Designing a minibinder for a Variovorax OsmC family peroxiredoxin

The edge of a beta strand needs hydrogen bonds, while the face of a helix lined with alanine, cysteine and methionine invites nonpolar side chains. This site on an OsmC family peroxiredoxin from unclassified Variovorax puts the two side by side, and our 92-residue minibinder has to meet both.

Target sequence: MLSCALAACTTMTLCHHADSKGWAVTRIRTAVDHRKDKSRSPADVFTRSIAVDGALDDAQRAQLAEVAEQCPVHRTLARGTGFDGVTLEPDERIGASEATS

Starting binder sequence: SNPSSDDERVEIEINLKTRTAAFSASSSSSLSEIIKAIAEVVKPFLKYVAKNKGKKPEEADKLEEKLKEIAKKGKADDAAKLLEAFLNFMQN

Modelled complex:
Amino acid sequence: MLSCALAACTTMTLCHHADSKGWAVTRIRTAVDHRKDKSRSPADVFTRSIAVDGALDDAQRAQLAEVAEQCPVHRTLARGTGFDGVTLEPDERIGASEATS
Amino acid sequence: SNPSSDDERVEIEINLKTRTAAFSASSSSSLSEIIKAIAEVVKPFLKYVAKNKGKKPEEADKLEEKLKEIAKKGKADDAAKLLEAFLNFMQN
Repeated sequence: MLSCALAACTTMTLCHHADSKGWAVTRIRTAVDHRKDKSRSPADVFTRSIAVDGALDDAQRAQLAEVAEQCPVHRTLARGTGFDGVTLEPDERIGASEATS
Repeated sequence: SNPSSDDERVEIEINLKTRTAAFSASSSSSLSEIIKAIAEVVKPFLKYVAKNKGKKPEEADKLEEKLKEIAKKGKADDAAKLLEAFLNFMQN
């Protein structure tokens, strides 16, 4: 799930950036690998491999690599998140029975 | 590949000439989780793209409704359809 969100976020961010700059991009492929590396903290490691087809020079391609790191999902994963807690709702059988009569 | 626990790979490909998309995953995530994740990513871009393309806010609202319908279905090709809907919105 996180790898899917990261792959989609990265692809769309690159696509939008190239379109907004008028760059002639014809194809974008984003591959996201997720692995656990117990020698690290945090142990979850995401690796992205990006291929962009189009008439782009090296500077344009370098800018796309920078832009990929600016996608919202990347930033969220890099910062971490907060949690407000968990609510466990009552069992429907208990709540649905005639408990007081 | 090297199958250790929790390793996964996801690939997305978009073709801007044909306005098509392809999606593949080697993860154990359910199809509905995958489609939901993609829909969550597409929604934040809609208003941003509308401003950059000079589109009316109603066009972004219509696309958001379409994405919600696609995400409810949860079919195998719905992930590609979400990406294709974004491509069409951006290019028009």

The binder's first strand pairs with the target's backbone from Thr26 to His34, while its first and third helices cover the target helix running from Ser3 to Asp19. Each mutant is made from the running best, and residues belong to the binder unless assigned to the target. Every structure, gain, loss and tie here is computed rather than measured.

Problem: Is K17L a good idea or a bad idea for binding?

Solution: Neither, really. Predicted binding holds steady. Lysine and leucine both rest against the target's Thr26 from this loop position, so the charge seems dispensable. Ties, like losses, are not carried forward.

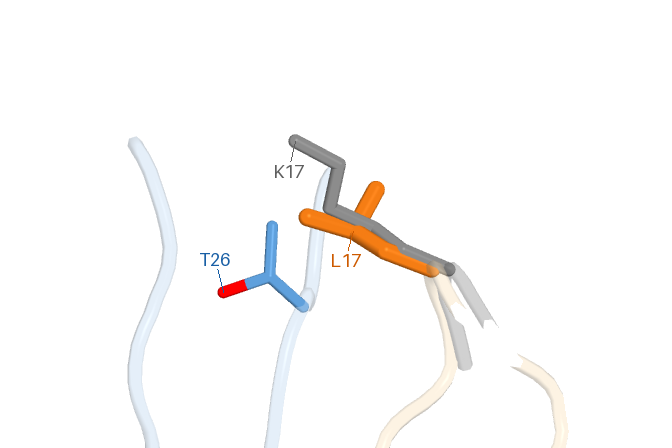
K17L beside the target's Thr26, with the old side chain gray, the new one orange and target residues blue. In every panel, a dashed line is a polar contact in that particular model; the text counts only contacts that most of the models share.

Problem: What does E8M+L16E do to affinity for the target?

Solution: It sharply lowers predicted affinity. Both positions keep their backbone hydrogen bonds, but strand residue 8 loses its bond to the target's Ser3, and loop residue 16 lets go of the target's Val25 and Arg27. A carboxylate is plausibly a poor substitute for a nestled leucine, though the mutations are not separated here.

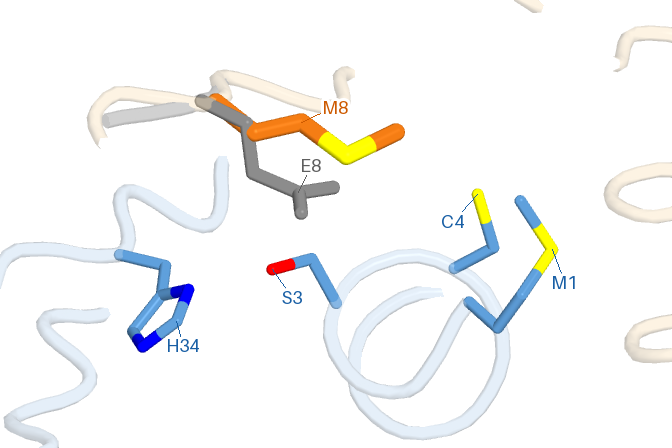
E8M with the target's Met1, Ser3, Cys4 and His34.

Problem: Verdict on L83E+M90Q?

Solution: Highly detrimental in the prediction, with no reliable bound arrangement. In the third helix, Met90 had leaned on the target's Cys15, His16 and Asp19, while Leu83 had no consistent target contact. Both mutations make a nonpolar position polar, and either could be responsible.

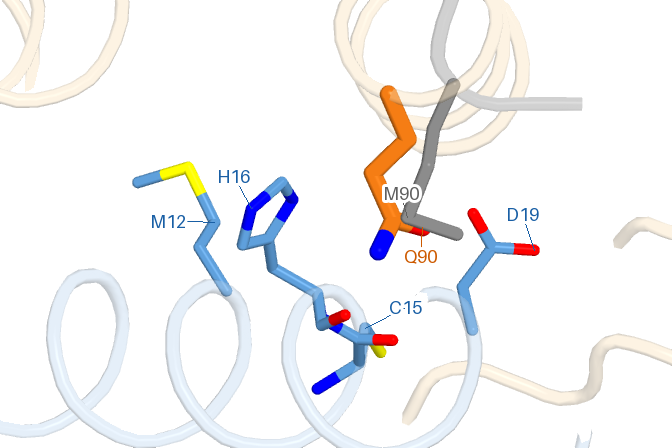
M90Q with the target's Met12, Cys15, His16 and Asp19.

Problem: Is L83Q likely to gain or lose affinity?

Solution: It is predicted to lose a great deal. This mutation alone leaves the binder without a dependable placement, which lost contacts cannot explain. Leu83 may belong to the hydrophobic core that positions the binding helices, where an amide would be costly to bury.

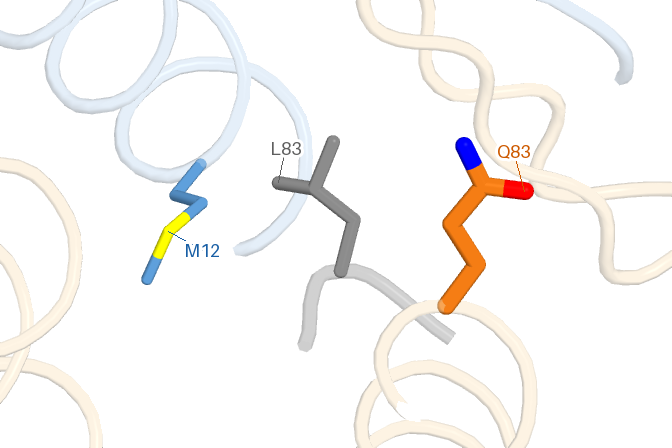
L83Q laid onto the earlier design's pose, with the target's Met12.

Problem: Could L83P+F86I cost the binder some of its grip?

Solution: Yes, the modelled grip loosens. Phe86 lay against the target's Met12 and Cys15, whereas isoleucine only grazes that methionine. Phe23 and Ile34 also leave the target's Cys4, and Ile14 loses side-chain contact with its Ile28. Pro83 makes no lasting contact and may distort the third helix, but the smaller residue 86 could matter too.

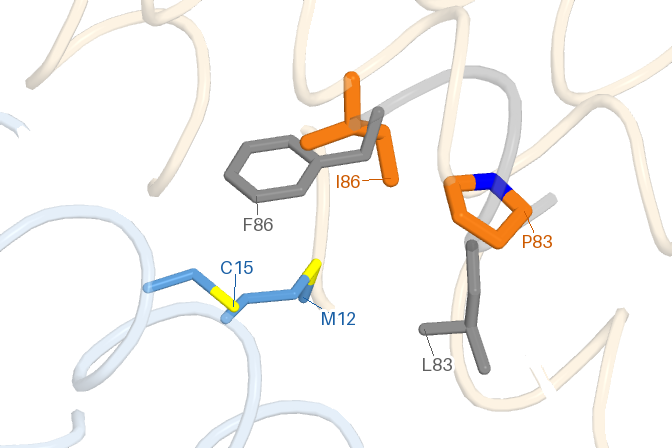
F86I and L83P with the target's Met12 and Cys15.

Problem: If D7L were built, would it beat the running best?

Solution: Probably not; they are predicted to be about even. Loop residue Asp7 only brushes the target's His34 and Arg35, and leucine brushes just the histidine, so little changes.

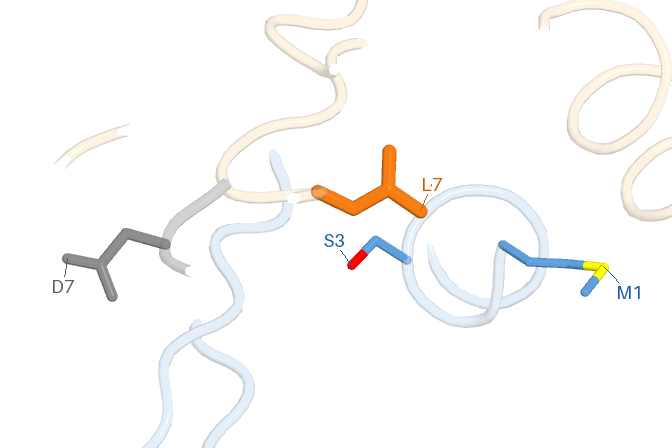
D7L near the target's Met1 and Ser3, with the old binder laid onto the new pose.

Problem: E13A: good idea or bad idea?

Solution: Neither, as computed binding hardly moves. Alanine gives up this strand position's salt bridge to the target's Arg27 but still touches its Arg29. Water competes for exposed charges, which may explain why the bridge seems worth so little.

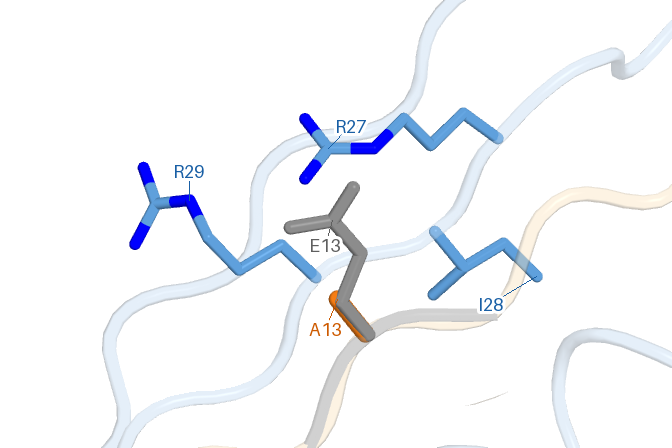
E13A with the target's Arg27, Ile28 and Arg29.

Problem: What does E8K+M90R do to affinity?

Solution: It leaves predicted affinity about unchanged. Lys8 loses the hydrogen bonds to the target's Ser3 and His34, and residues 49, 52 and 90 disengage from its His16. Arg90 stays on the target's Cys15 and forms a salt bridge with its Asp19, perhaps offsetting those losses.

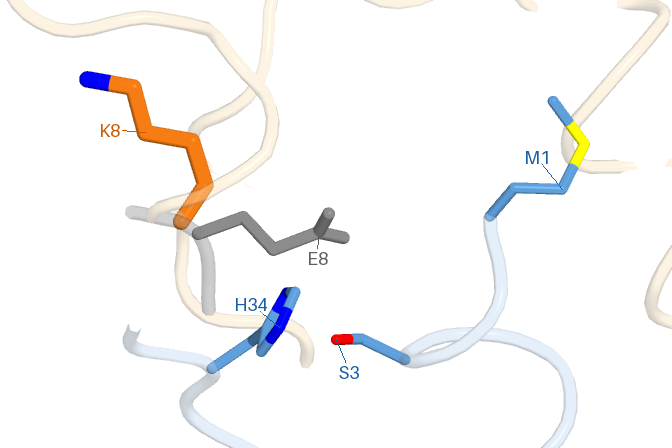
E8K with the target's Met1, Ser3 and His34.

Problem: Verdict on I34V+N52K?

Solution: Neutral, by prediction. In the first helix, the shorter Val34 still reaches the target's Cys4, while Lys52 abandons the hydrogen bond to its His16. That bond appears to be optional.

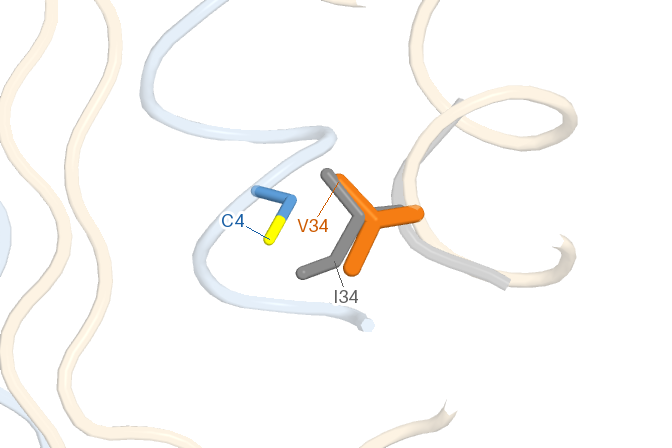
I34V beside the target's Cys4.

Problem: Should we expect I38F+V41I to gain or lose affinity?

Solution: It is expected to lose affinity. Residue 38 still meets the target's Ala8. However, Val41 had touched the target's Ala5, Ala8, Cys9 and Met12, and isoleucine retains only the first. Val49 also leaves the target's His16. The added bulk may wedge the binder's first helix away from the target helix.

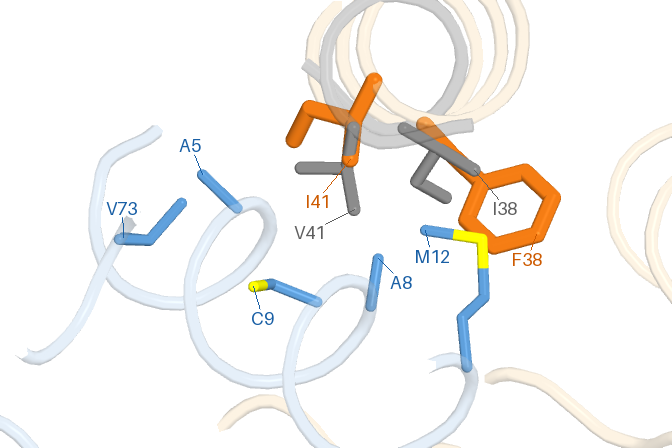
V41I and I38F with the target's Ala5, Ala8, Cys9, Met12 and Val73.

Problem: Could L83H loosen the binder's grip?

Solution: Yes, the predicted grip loosens greatly. No trustworthy complex emerges, although Leu83 had no regular partner on the target. Histidine joins glutamate and glutamine in suggesting that this position needs a nonpolar side chain to support the fold.

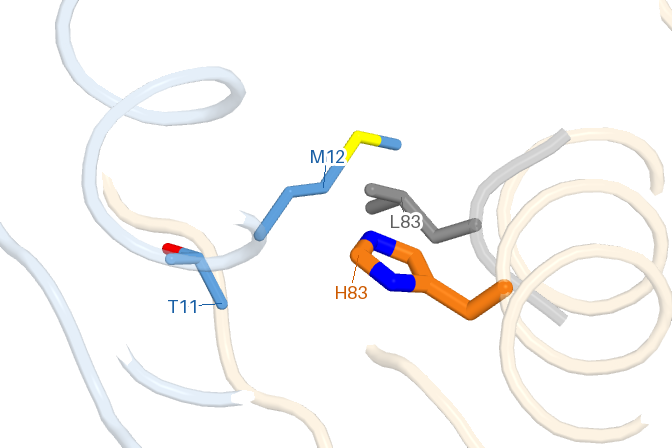
L83H with the target's Thr11 and Met12.

Problem: Would E8Q outdo the running best?

Solution: Probably not; the prediction is a tie. Glutamine drops the hydrogen bond to the target's Ser3 and preserves backbone pairing with its His34. This hints that L16E was the more damaging half of E8M+L16E.

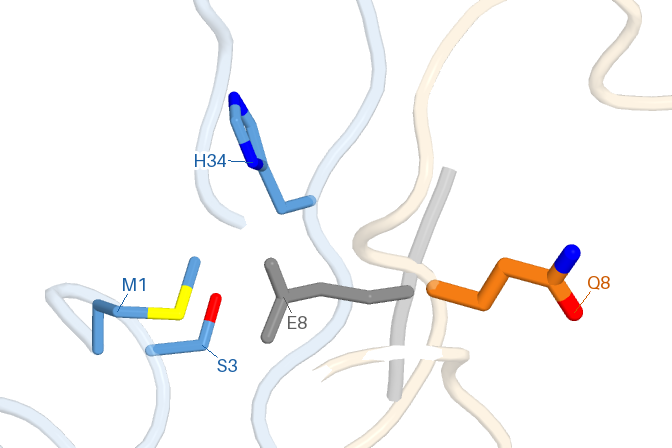
E8Q with the target's Met1, Ser3 and His34.

Problem: Is I12V+Y48M a good idea or a bad idea?

Solution: A good idea. Predicted affinity rises, and this mutant becomes the running best. On the strand, Val12 keeps isoleucine's contacts with the target's Ala7, Ala8 and Thr11 and its backbone bond to the target's Thr30. On the first helix, Met48 replaces tyrosine against the target's His16. Ile14 and Lys17 actually lose some packing, so the contacts do not explain the gain, and neither mutation can claim it alone.

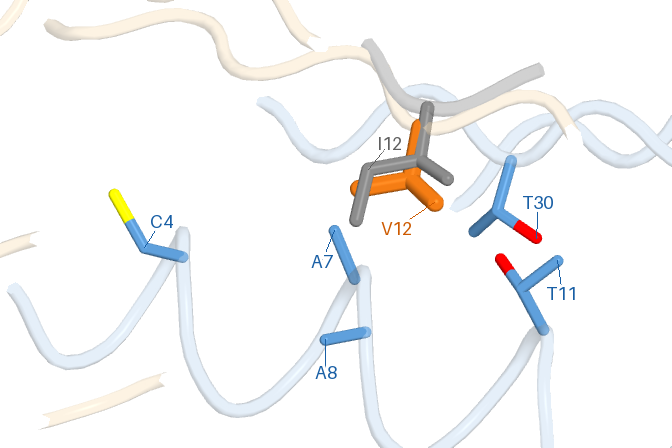
I12V with the target's Cys4, Ala7, Ala8, Thr11 and Thr30.

Problem: What does D7A+F45L do to affinity?

Solution: Computed affinity stays about level. Ala7 only skims the target's Arg35, where Asp7 rests in the running best. On the first helix, Phe45 spans the target's Cys9, Met12 and Thr13, and leucine keeps just the methionine. The aromatic ring seems unnecessary.

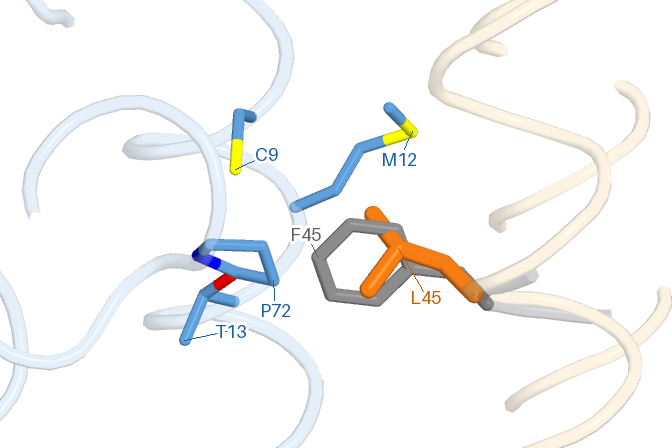
F45L with the target's Cys9, Met12, Thr13 and Pro72.

Problem: Verdict on E11I+I14Y?

Solution: Strongly detrimental, as modelled. Strand residue 11 keeps the target's Ala31 and adds its Arg29. Tyr14 retains backbone pairing but loses isoleucine's fit against the target's Thr11 and Cys15. Met90 also leaves the target's Asp19, and new contacts elsewhere bring no rescue. Tyrosine may be too large for the space between target strand and helix, though it is not tested alone.

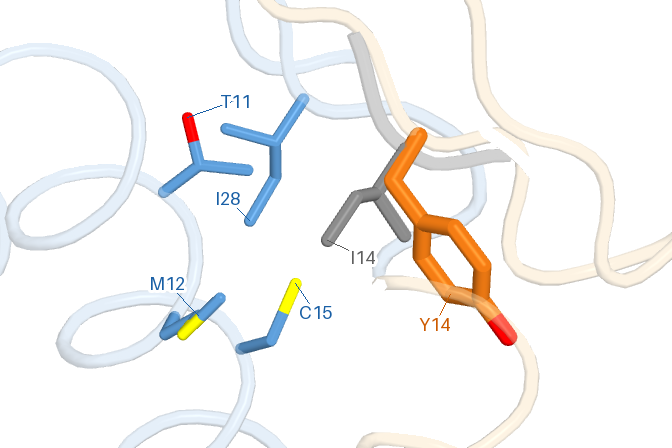
I14Y with the target's Thr11, Met12, Cys15 and Ile28.

Problem: Is L16I+F23I likely to gain or lose affinity?

Solution: Likely neither; predicted affinity holds. Ile16 stays on the target's Val25 and Thr26 and trades its Arg27 for its Cys15, suggesting that another aliphatic residue serves here. On the second strand, Ile23 loses phenylalanine's contact with the target's Cys4.

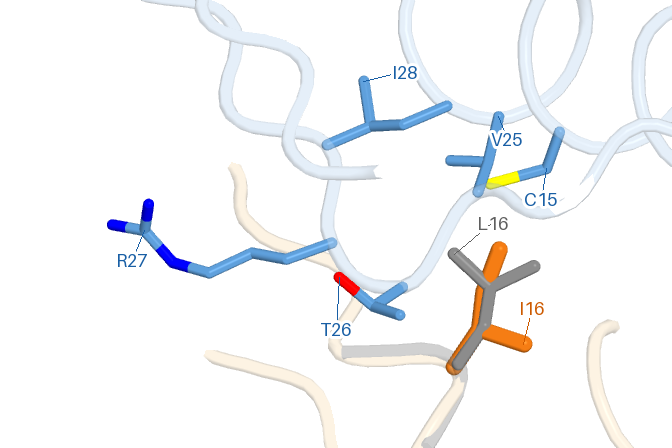
L16I with the target's Cys15 and Val25 through Ile28.

Problem: Could F45M cost the binder some grip?

Solution: No, the predicted grip tightens, and F45M joins I12V+Y48M in the running best. Methionine gives up the target's Cys9 and Thr13 and keeps its Met12. Leucine did likewise in a mutant that only tied, so contacts alone do not explain this. A flexible, unbranched chain may simply fit more comfortably.

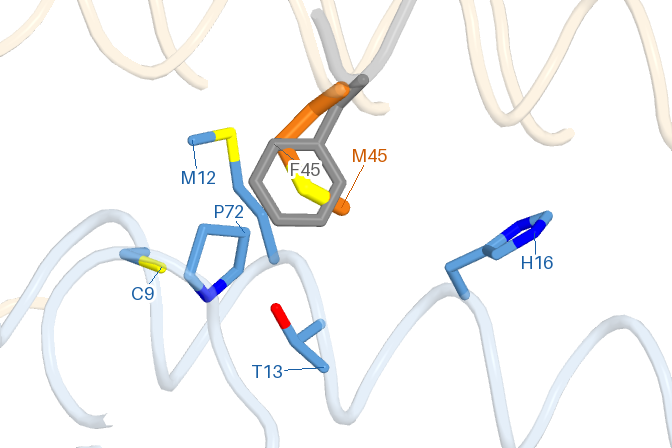
F45M with the target's Cys9, Met12, Thr13, His16 and Pro72.

Problem: If A22V were built, would it beat the running best?

Solution: Probably not; computed binding is about equal. Neither side chain engages the target from this second-strand position, and Val12 slips off the target's Ala8 without apparent cost.

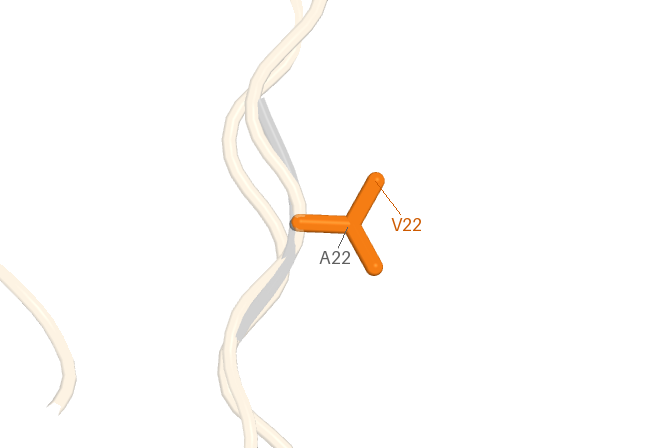
A22V, with no target residue near enough to draw.

Problem: S1G+P44M: good idea or bad idea?

Solution: Neither. Predicted binding stays much the same. Residue 1 remains uninvolved, while Met44 reaches from the first helix to the target's Pro72, a contact proline lacked. Meanwhile Ile38 loses the target's Ala8 and Met48 its His16, possibly cancelling any benefit.

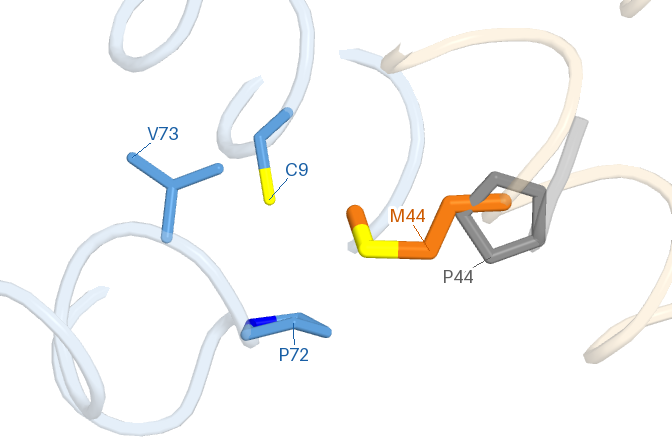
P44M with the target's Cys9, Pro72 and Val73.

The best design overall is I12V+Y48M+F45M. It is predicted to bind far better than the start, and its interface is modelled with confidence.

Final binder sequence: SNPSSDDERVEVEINLKTRTAAFSASSSSSLSEIIKAIAEVVKPMLKMVAKNKGKKPEEADKLEEKLKEIAKKGKADDAAKLLEAFLNFMQN

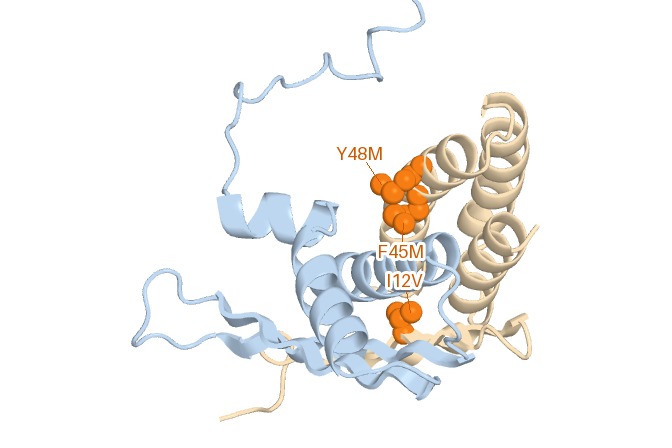
The final complex, with the target pale blue, the binder pale orange and side chains that differ from the start as orange spheres.

So what does this target want? The predictions favor a strand whose positions 8, 10, 12 and 14, followed by loop position 16, pair with the target's backbone. Modest aliphatic side chains suit that stretch: valine at 10 and 12, isoleucine at 14, and leucine or isoleucine at 16. The polar side-chain contacts at 8, 13 and 52 appear negotiable.

Against the target helix, they favor a close nonpolar fit. Ile38 and Val41 cover its small residues, while Val42, Met45, Leu83 and Phe86 gather around the target's Met12, and Met48, Val49 and Met90 meet its His16. Methionine at 45 is the only gain traced to a single mutation.

Above all, the predictions argue against a polar residue at 83, even when that position seems to have no target contact. Less certainly, because the evidence comes from paired mutations, they discourage a negative charge at 16, a large ring at 14, extra bulk at 38 and 41, and proline at 83 alongside a smaller residue at 86.